The target is a carboxypeptidase regulatory-like domain-containing protein from a Planctomycetota bacterium, possibly just one domain of it. The site is a surface of beta strands and adjoining loops, mixing aromatic side chains with small polar ones. The binder is an antibody Fv, made of VH and VL chains.

Target sequence: MTCTVFGTVYDSGSTVLTAAVVSTPNVNVNNASGSYYFQTATSGTFNVTATCANYVQQTIAVPVANGQSKSQDFHLTHV

Starting design: VH: EVQLQQSGPELVKPGASVKISCKASGYTSPFFVINWMKQSPEKSLEWIGEIMNFLDITTDNQKFKAKATLTVDKSSSTAYMQLKSLTSEDSAVYYCAREDDDYWGQGTSVTVSS VL: DIVLTQSPASLAVSLGQRATISCRASESVNEFGHEYLQWYQQKPGQPPKVLIYAANKLQSGVPARFSGSGSGTDFSLNIHPVEEDDIAMYFCQQFVQNPYTFGGGTKLEIK

Predicted structure:
Amino acid sequence: MTCTVFGTVYDSGSTVLTAAVVSTPNVNVNNASGSYYFQTATSGTFNVTATCANYVQQTIAVPVANGQSKSQDFHLTHV
Amino acid sequence: EVQLQQSGPELVKPGASVKISCKASGYTSPFFVINWMKQSPEKSLEWIGEIMNFLDITTDNQKFKAKATLTVDKSSSTAYMQLKSLTSEDSAVYYCAREDDDYWGQGTSVTVSS
Amino acid sequence: DIVLTQSPASLAVSLGQRATISCRASESVNEFGHEYLQWYQQKPGQPPKVLIYAANKLQSGVPARFSGSGSGTDFSLNIHPVEEDDIAMYFCQQFVQNPYTFGGGTKLEIK
């Protein structure tokens, strides 16, 4: 059963950072204007990183059970 | 503010179908996931399945695979659950809920009577 | 399917005392060190509300008098001190294996 993680990258307020890129090792992440999702075949804890030019990157450890869908948003601080 | 608004109560005859809506508002993301649950007075809550508006895949409880069809209309941010071949055992309150969200819709009562 | 057995089915507790609700799983809900078990409160006429996630983590906005414990197959929800507002049904749910089953529920009353 596949695992799914999805979410949106914001600035420190509520503004979507449309140029943000979310990534995690060994997994293709689909990015669309500051929102993202990815799927994996295995459960586990994924270190998910959001980056955006002029913002401090953030990495969050996201635990996902087999077949679970989990939401994880990011709030980045401007440099 | 995120809200999940479900369609109103349904009184239907055995053998009919019903389509319950769950409209999401207040979302900033183009991606959302909706779970569906059944609650009857004599039984605990049962998970029916989930649907993702950004993937063409639903995840279903096998028990409900022939009973329930989950769909989503991305343009209106509305998820739907169609229940078919209704019997008295399908009389319940049906809930939608957003994934990883402490927010459930208000519930939709379905009553199947002859 | 993983069967979650809650006990007791109903519980009457004096104000200020401790209420303990058990949830026992037919198979482990642990995967890679994480407990995929959640506790819900449901008041009459309302949808369920999450109290505890990951077996022992308090949901934001939930009073600290609620706590969860356990691992693997045996879990407990604790309410101390019990308040009048706590009159409700309580459910556990597992998210480790499809179908994501619920316990049968426990009714809490004030005696």

All structures and binding outcomes here are computed predictions, not measurements. Numbering is sequential along each chain; binder residues carry a VH or VL label, and unlabelled residues belong to the target.

At the start, VH F31, V33, F54 and L55 cover the strands around target F6 and Y37, while CDR-L1 of VL lies along S43, G44 and P63 to A65. Each mutant is made from, and compared with, the best design so far, called the working design.

## Mutant 1: VH 54

Changing F to M at position 54 of VH gives a poorer predicted binder. The phenylalanine, in CDR-H2, rests against T4, F6 and Y37, whereas methionine cannot be placed reliably. A flexible chain, though hydrophobic, probably replaces a flat ring poorly among these aromatic neighbours. The edit is dropped.

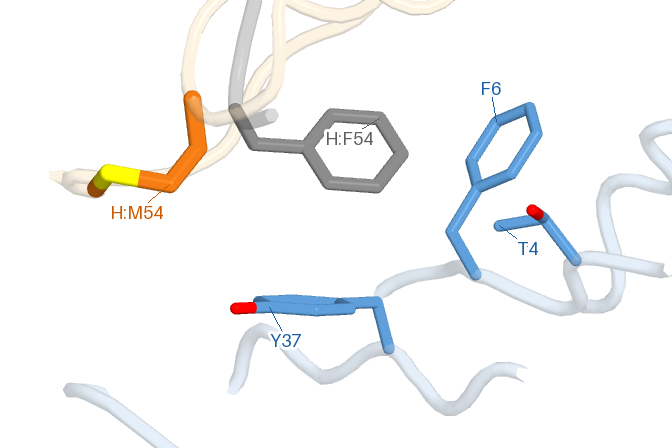
VH F to M at position 54 beside target T4, F6 and Y37, with the old side chain gray, the new one orange and target residues blue. Only one of the repeated predictions is pictured each time, with dashes for its possible hydrogen bonds; the text goes by what most predictions agree on, which may be fewer bonds.

## Mutant 2: VL 95

With F to Y at position 95 of VL, the mutant scores about level with the working design. This CDR-L3 residue grazes A65 before the edit, and A65 and Q68 afterwards. VL E31 gains contact with A65, but VL Y36 and VL Y100 lose hydrogen bonds to the backbone of V64 and G67, respectively. The starting design stays.

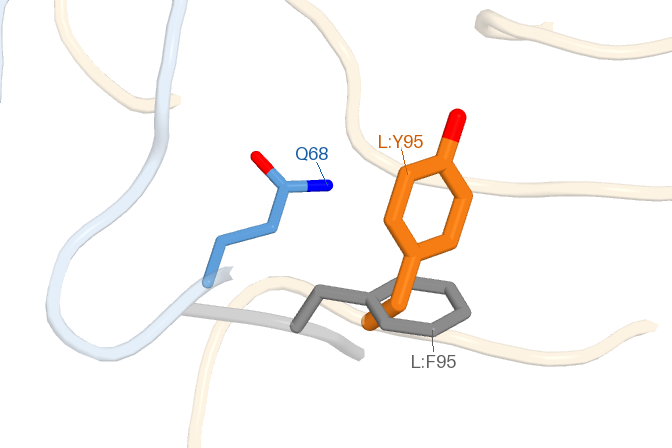
VL F to Y at position 95, with target Q68.

## Mutant 3: VL 34 and 36

Together, H to Y at position 34 and Y to W at position 36 of VL outperform the working design in silico. In CDR-L1, VL Y34 meets P63 as the histidine did. VL W36 gives up the tyrosine's hydrogen bonds to the V64 and A65 backbone, but still lies against V64, A65 and Q68 and now reaches P63. VH F31 also picks up A32.

Broader ring surfaces may suit this largely nonpolar stretch, though neither edit can be credited alone. Both are carried forward.

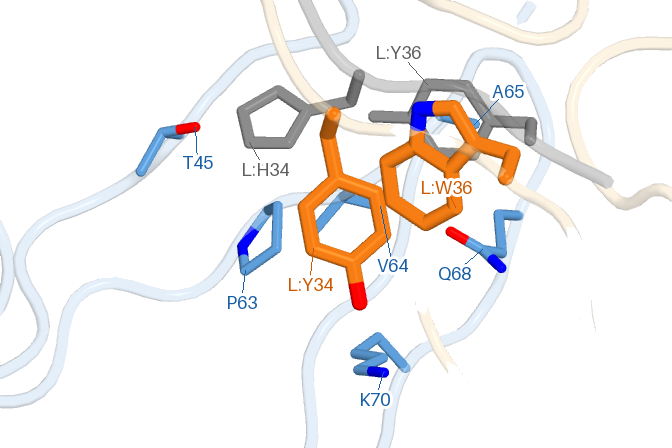
VL H to Y at position 34 and Y to W at position 36, with target P63, V64, A65 and Q68.

## Mutant 4: VH 54

The mutant with F to P at position 54 of VH scores far below the working design. The ring that meets T4, F6 and Y37 is gone, and proline has no well-defined placement. It offers little reach and restricts the backbone, so it may also distort CDR-H2. VH F54 stays.

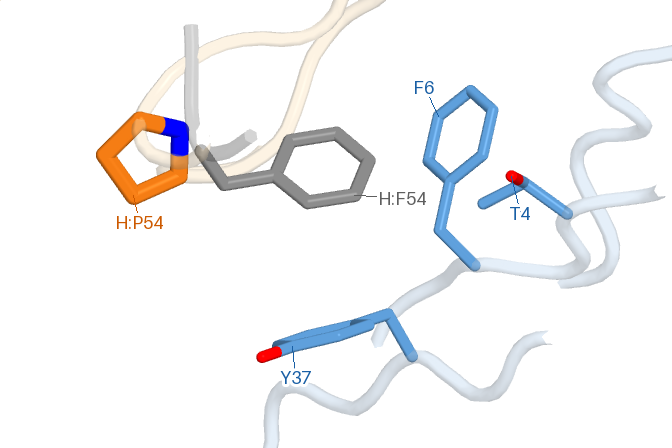
VH F to P at position 54, with target T4, F6 and Y37.

## Mutant 5: VH 33 and VL 34

Pairing V to Q at position 33 of VH with Y to D at position 34 of VL makes a poorer predicted binder. The glutamine, in CDR-H1, keeps valine's contact with F6 and turns the S69 contact into a hydrogen bond. The aspartate still touches P63, while VH F31 loses A32.

Polar groups pay to shed water beside nonpolar residues such as F6 and P63, so either edit could be responsible. Neither is kept.

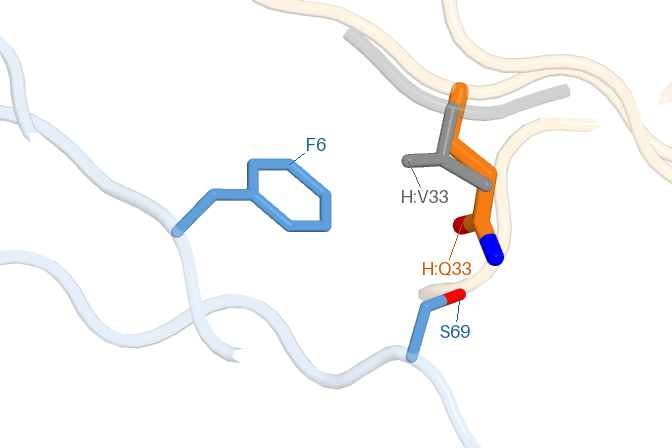
VH V to Q at position 33, with target F6 and S69.

## Mutant 6: VH 28 and VL 100

Combining T to D at position 28 of VH with Y to V at position 100 of VL leaves predicted binding about the same. In CDR-H1, VH 28 trades a hydrogen bond to Y10 for contact with V16. In CDR-L3, VL 100 loses its bond to the G67 backbone and only brushes Q68.

Elsewhere, VL N98 gains a hydrogen bond to Q68, while VL W36 leaves Q68 and VH E99 leaves S71. Gains and losses may cancel, and the working design is unchanged.

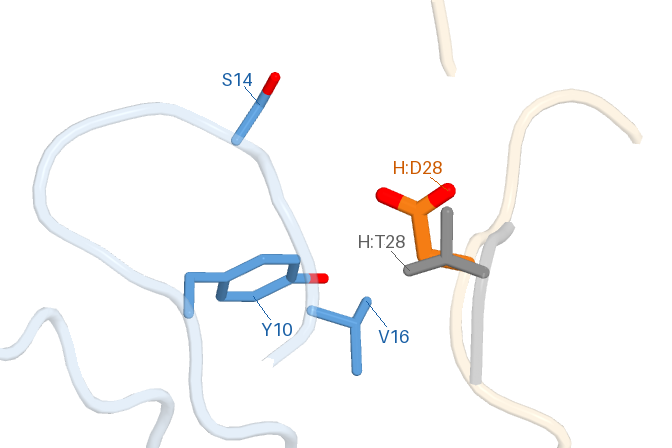
VH T to D at position 28, with target Y10, S14 and V16.

## Mutant 7: VH 55 and 99

A mutant carrying L to Y at position 55 and E to L at position 99, both in VH, underperforms in silico. The tyrosine, in CDR-H2, adds T4 to the existing Y37 and Q39 contacts. The new leucine, in CDR-H3, loses glutamate's contacts with F6 and S71 and finds no lasting partner.

VH D100 engages S71 and VL N98 meets M1, but VH S29 loses its hydrogen bond to S35 and VH F31 leaves A32. The cost cannot be assigned to one edit, and both are dropped.

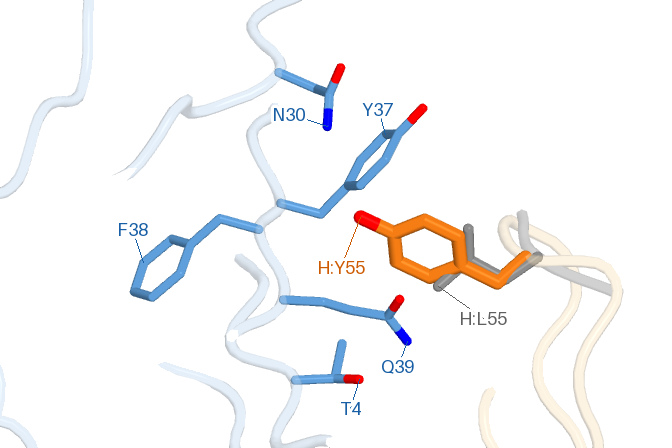
VH L to Y at position 55, with target T4, Y37 and Q39.

## Mutant 8: VL 95

Made on the current working design, F to Y at position 95 of VL yields a better predicted binder. Where phenylalanine only skims A65 and Q68, the tyrosine residue forms a backbone hydrogen bond with Q68. The edit is kept.

The same edit is neutral in mutant 2, before VL Y34 and W36 are present. Those residues may position this region differently, showing how an edit's value can depend on its surroundings.

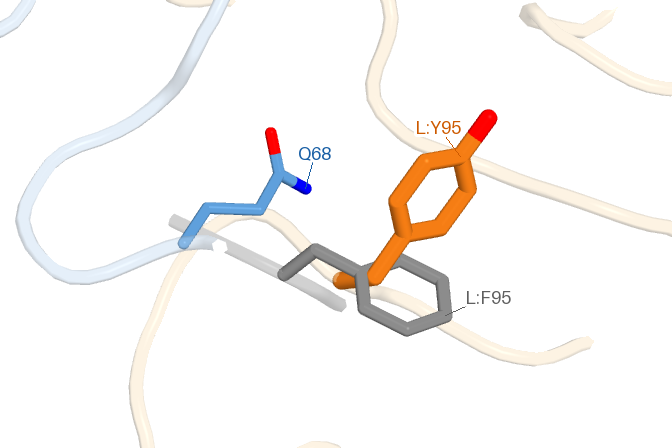
VL F to Y at position 95, shown beside target Q68.

## Mutant 9: VH 54

With F to Y at position 54 of VH, the mutant scores below the working design. Tyrosine adds only a hydroxyl, yet does not hold phenylalanine's contacts with T4, F6 and Y37. VH F31 and M52 gain contact with F6, while VH T28 and S29 lose their hydrogen bonds to Y10, T8 and S35. The patch may have no room for a polar tip, and the edit is discarded.

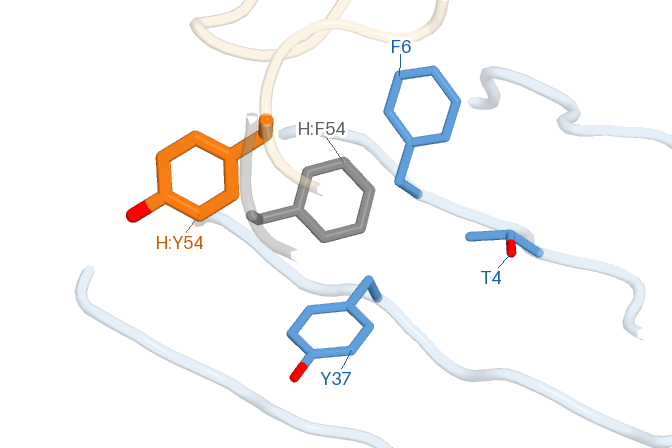
VH F to Y at position 54, with target T4, F6 and Y37.

## Mutant 10: VL 32

The edit F to I at position 32 of VL outperforms the working design in silico. Isoleucine keeps this CDR-L1 position against S43 and G44 and also reaches P63 and V64. Next door, VL E31 gains contact with A65 and hydrogen bonds to S43 and the N66 backbone, although VH E99 loses S71. A compact, branched side chain seems to let the loop settle closer. The edit is carried forward.

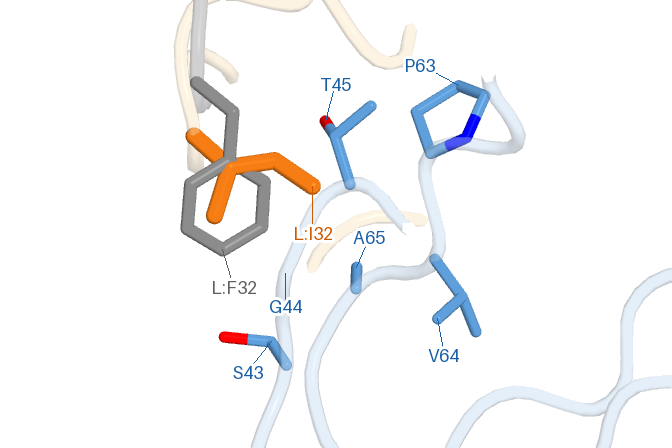
VL F to I at position 32, with target S43, G44, P63 and V64.

## Mutant 11: VH 31

Changing F to T at position 31 of VH produces a poorer predicted binder. The CDR-H1 ring lies across S35, Y36 and Y37; threonine instead hydrogen-bonds to T8 and the G7 backbone. VH P30 shifts from S35 to T8, and VH L55 loses Q39. The new bonds apparently do not repay the lost aromatic surface, so VH F31 stays.

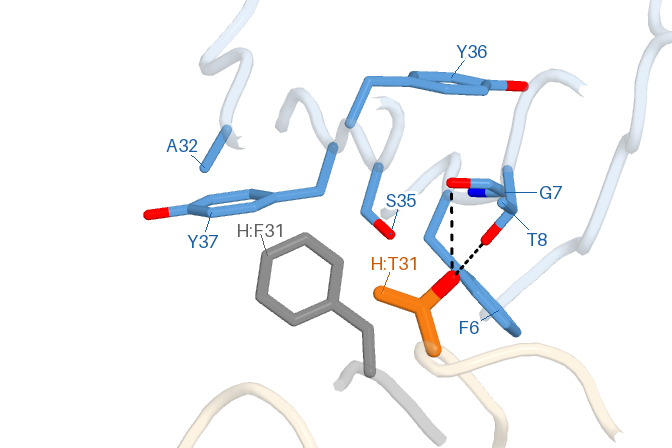
VH F to T at position 31, with target G7, T8, S35, Y36 and Y37.

## Mutant 12: VH 32

The mutant with F to I at position 32 of VH performs about the same in silico. This CDR-H1 phenylalanine only grazes F6, and isoleucine makes no persistent contact, so little changes directly. VH T28 gains V16 and VH E99 gains F6, while VL E31 loses its bond to the N66 backbone. The edit is not adopted.

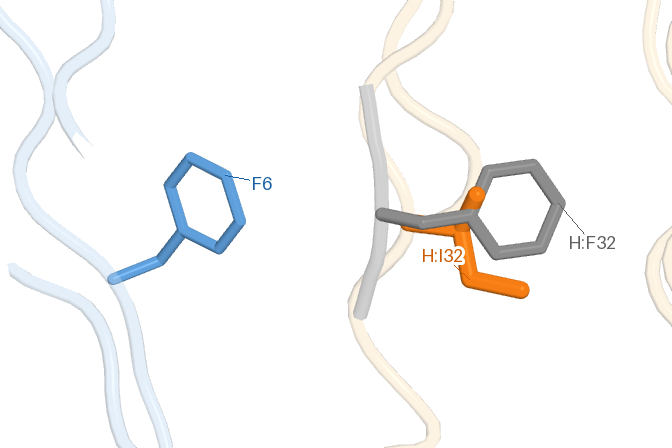
VH F to I at position 32, with target F6.

## Mutant 13: VL 34

Changing Y to W at position 34 of VL gives a comparable predicted binder. Either ring rests on P63, and the larger one finds no new partner. Tyrosine probably already covers what the proline offers, and it remains in the working design.

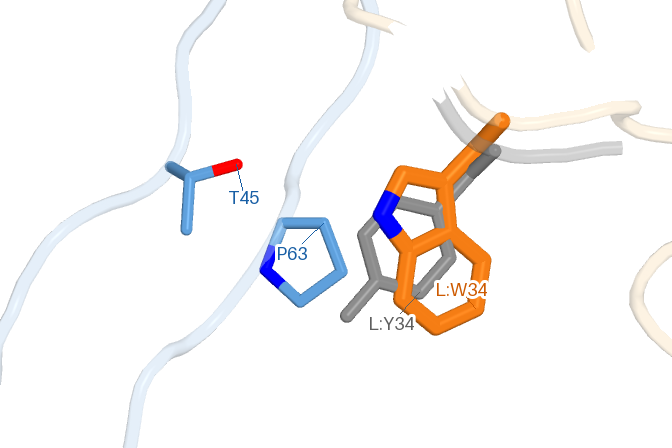
VL Y to W at position 34, with target T45 and P63.

## Mutant 14: VH 33

With V to F at position 33 of VH, the mutant underperforms in silico. Both side chains touch F6, but VH E50 now loses its hydrogen bond to S69 and VH F54 loses T4. The extra bulk may push these neighbours off the target. Valine is retained.

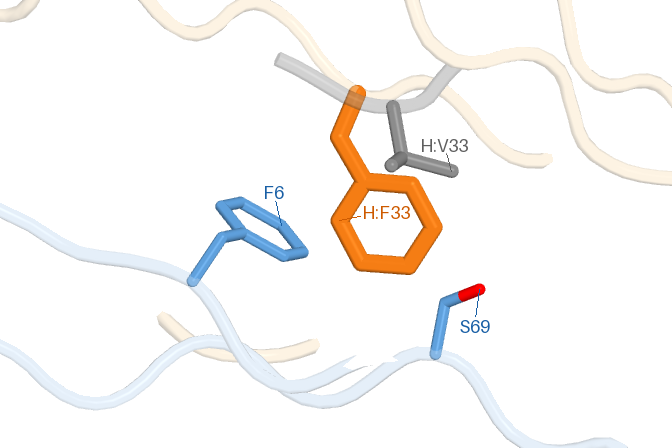
VH V to F at position 33, with target F6 and S69.

## Mutant 15: VH 29

The mutant carrying S to R at position 29 of VH scores above the working design. In CDR-H1, serine hydrogen-bonds to T8; the longer arginine instead bonds to S71 and forms a salt bridge with D73. VH D100 also gains a hydrogen bond to S71, while VH P30 leaves S35. Pairing with the target's acidic loop residue plausibly explains the gain, and the edit is kept.

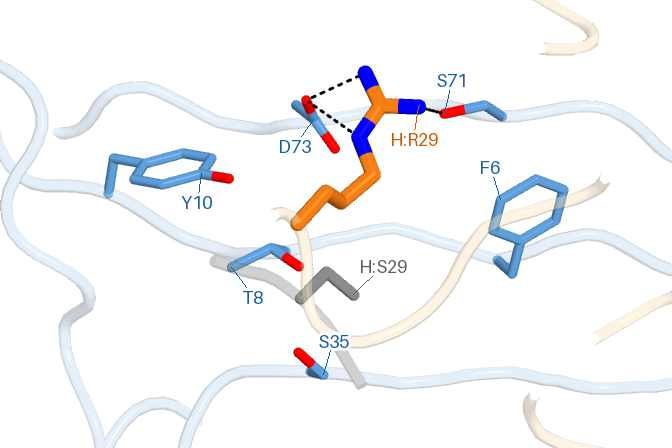
VH S to R at position 29, with target T8, S71 and D73.

## Mutant 16: VL 32

With I to N at position 32 of VL, the mutant scores on a par with the working design. Asparagine replaces isoleucine's contacts with S43, G44, P63 and V64 with a hydrogen bond to S43. Meanwhile, VH D100 lets go of S71 and VH E99 touches it. A polar bond may offset the lost nonpolar contact at this loop, but without a gain, isoleucine stays.

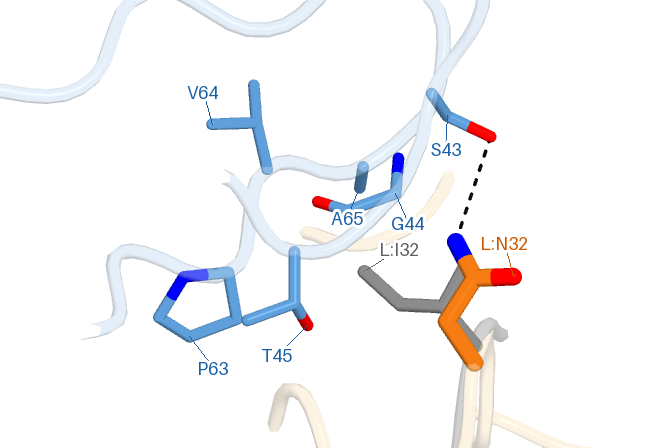
VL I to N at position 32, with target S43, G44, P63 and V64.

## Mutant 17: VH 99

Changing E to D at position 99 of VH makes a better predicted binder. Glutamate touches S69 and hydrogen-bonds to the S71 backbone, whereas aspartate sits against F6 and S71. VH D100 gains a salt bridge with K70 and VH T28 meets V16, though VH R29 loses its bond to S71. Shortening the side chain while keeping its charge may help CDR-H3 align with K70. The edit joins the working design.

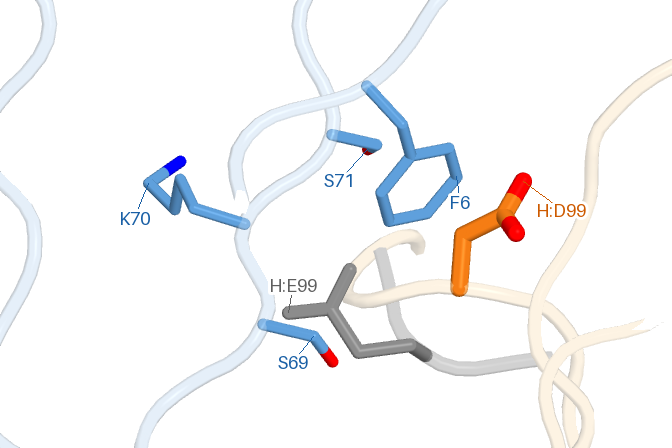
VH E to D at position 99, with target F6, S69, K70 and S71.

## Mutant 18: VH 32

The mutant with F to L at position 32 of VH scores below the working design. Leucine loses the faint contact with F6, while VH Y27 leaves S14 and VH T28 loses V16 and its backbone hydrogen bond with Y10. The cost may lie in the shape of CDR-H1, though the contacts do not explain why isoleucine is tolerated here and leucine is not. The edit is dropped.

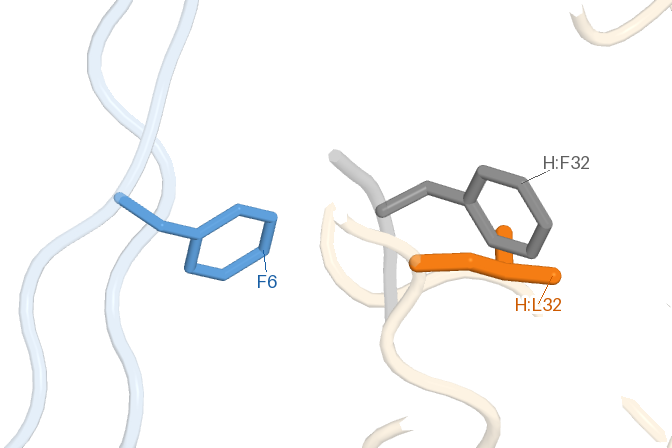
VH F to L at position 32, with target F6.

## The resulting design

Mutant 17 is the best overall, scoring far above the start with a confidently predicted interface. In VH it carries S to R at position 29 and E to D at position 99. In VL it carries F to I at position 32, H to Y at position 34, Y to W at position 36 and F to Y at position 95.

Final design: VH: EVQLQQSGPELVKPGASVKISCKASGYTRPFFVINWMKQSPEKSLEWIGEIMNFLDITTDNQKFKAKATLTVDKSSSTAYMQLKSLTSEDSAVYYCARDDDDYWGQGTSVTVSS VL: DIVLTQSPASLAVSLGQRATISCRASESVNEIGYEWLQWYQQKPGQPPKVLIYAANKLQSGVPARFSGSGSGTDFSLNIHPVEEDDIAMYFCQQYVQNPYTFGGGTKLEIK

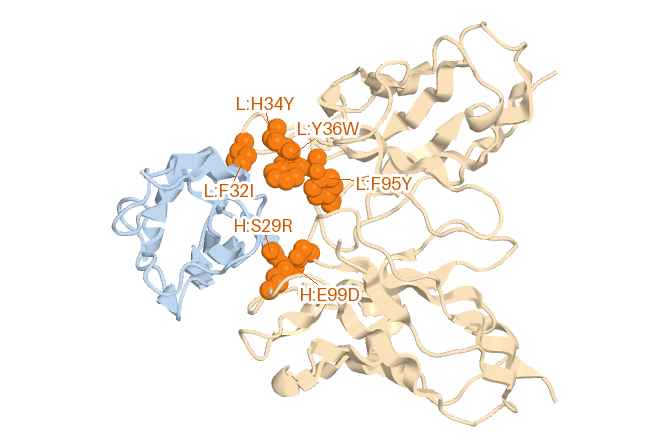
The whole final complex, with the target pale blue, the binder pale orange and side chains that differ from the start as orange spheres.

On the target's strands, the predictions favor phenylalanine at VH 54 against T4, F6 and Y37, phenylalanine at VH 31 across S35 to Y37, and a small valine at VH 33 beside F6. Around K70 to D73 they favor complementary charges: arginine at VH 29, and a short aspartate at VH 99 next to VH D100. Along P63 to Q68 they favor aromatic rings at VL 34 and 36, with tyrosine at VL 95 once VL Y34 and W36 are present. At VL 32 they favor a side chain smaller than phenylalanine, with isoleucine and asparagine faring alike.

The predictions argue against methionine, proline or even tyrosine at VH 54, extra bulk at VH 33, leucine at VH 32, and trading the VH F31 ring for hydrogen bonds.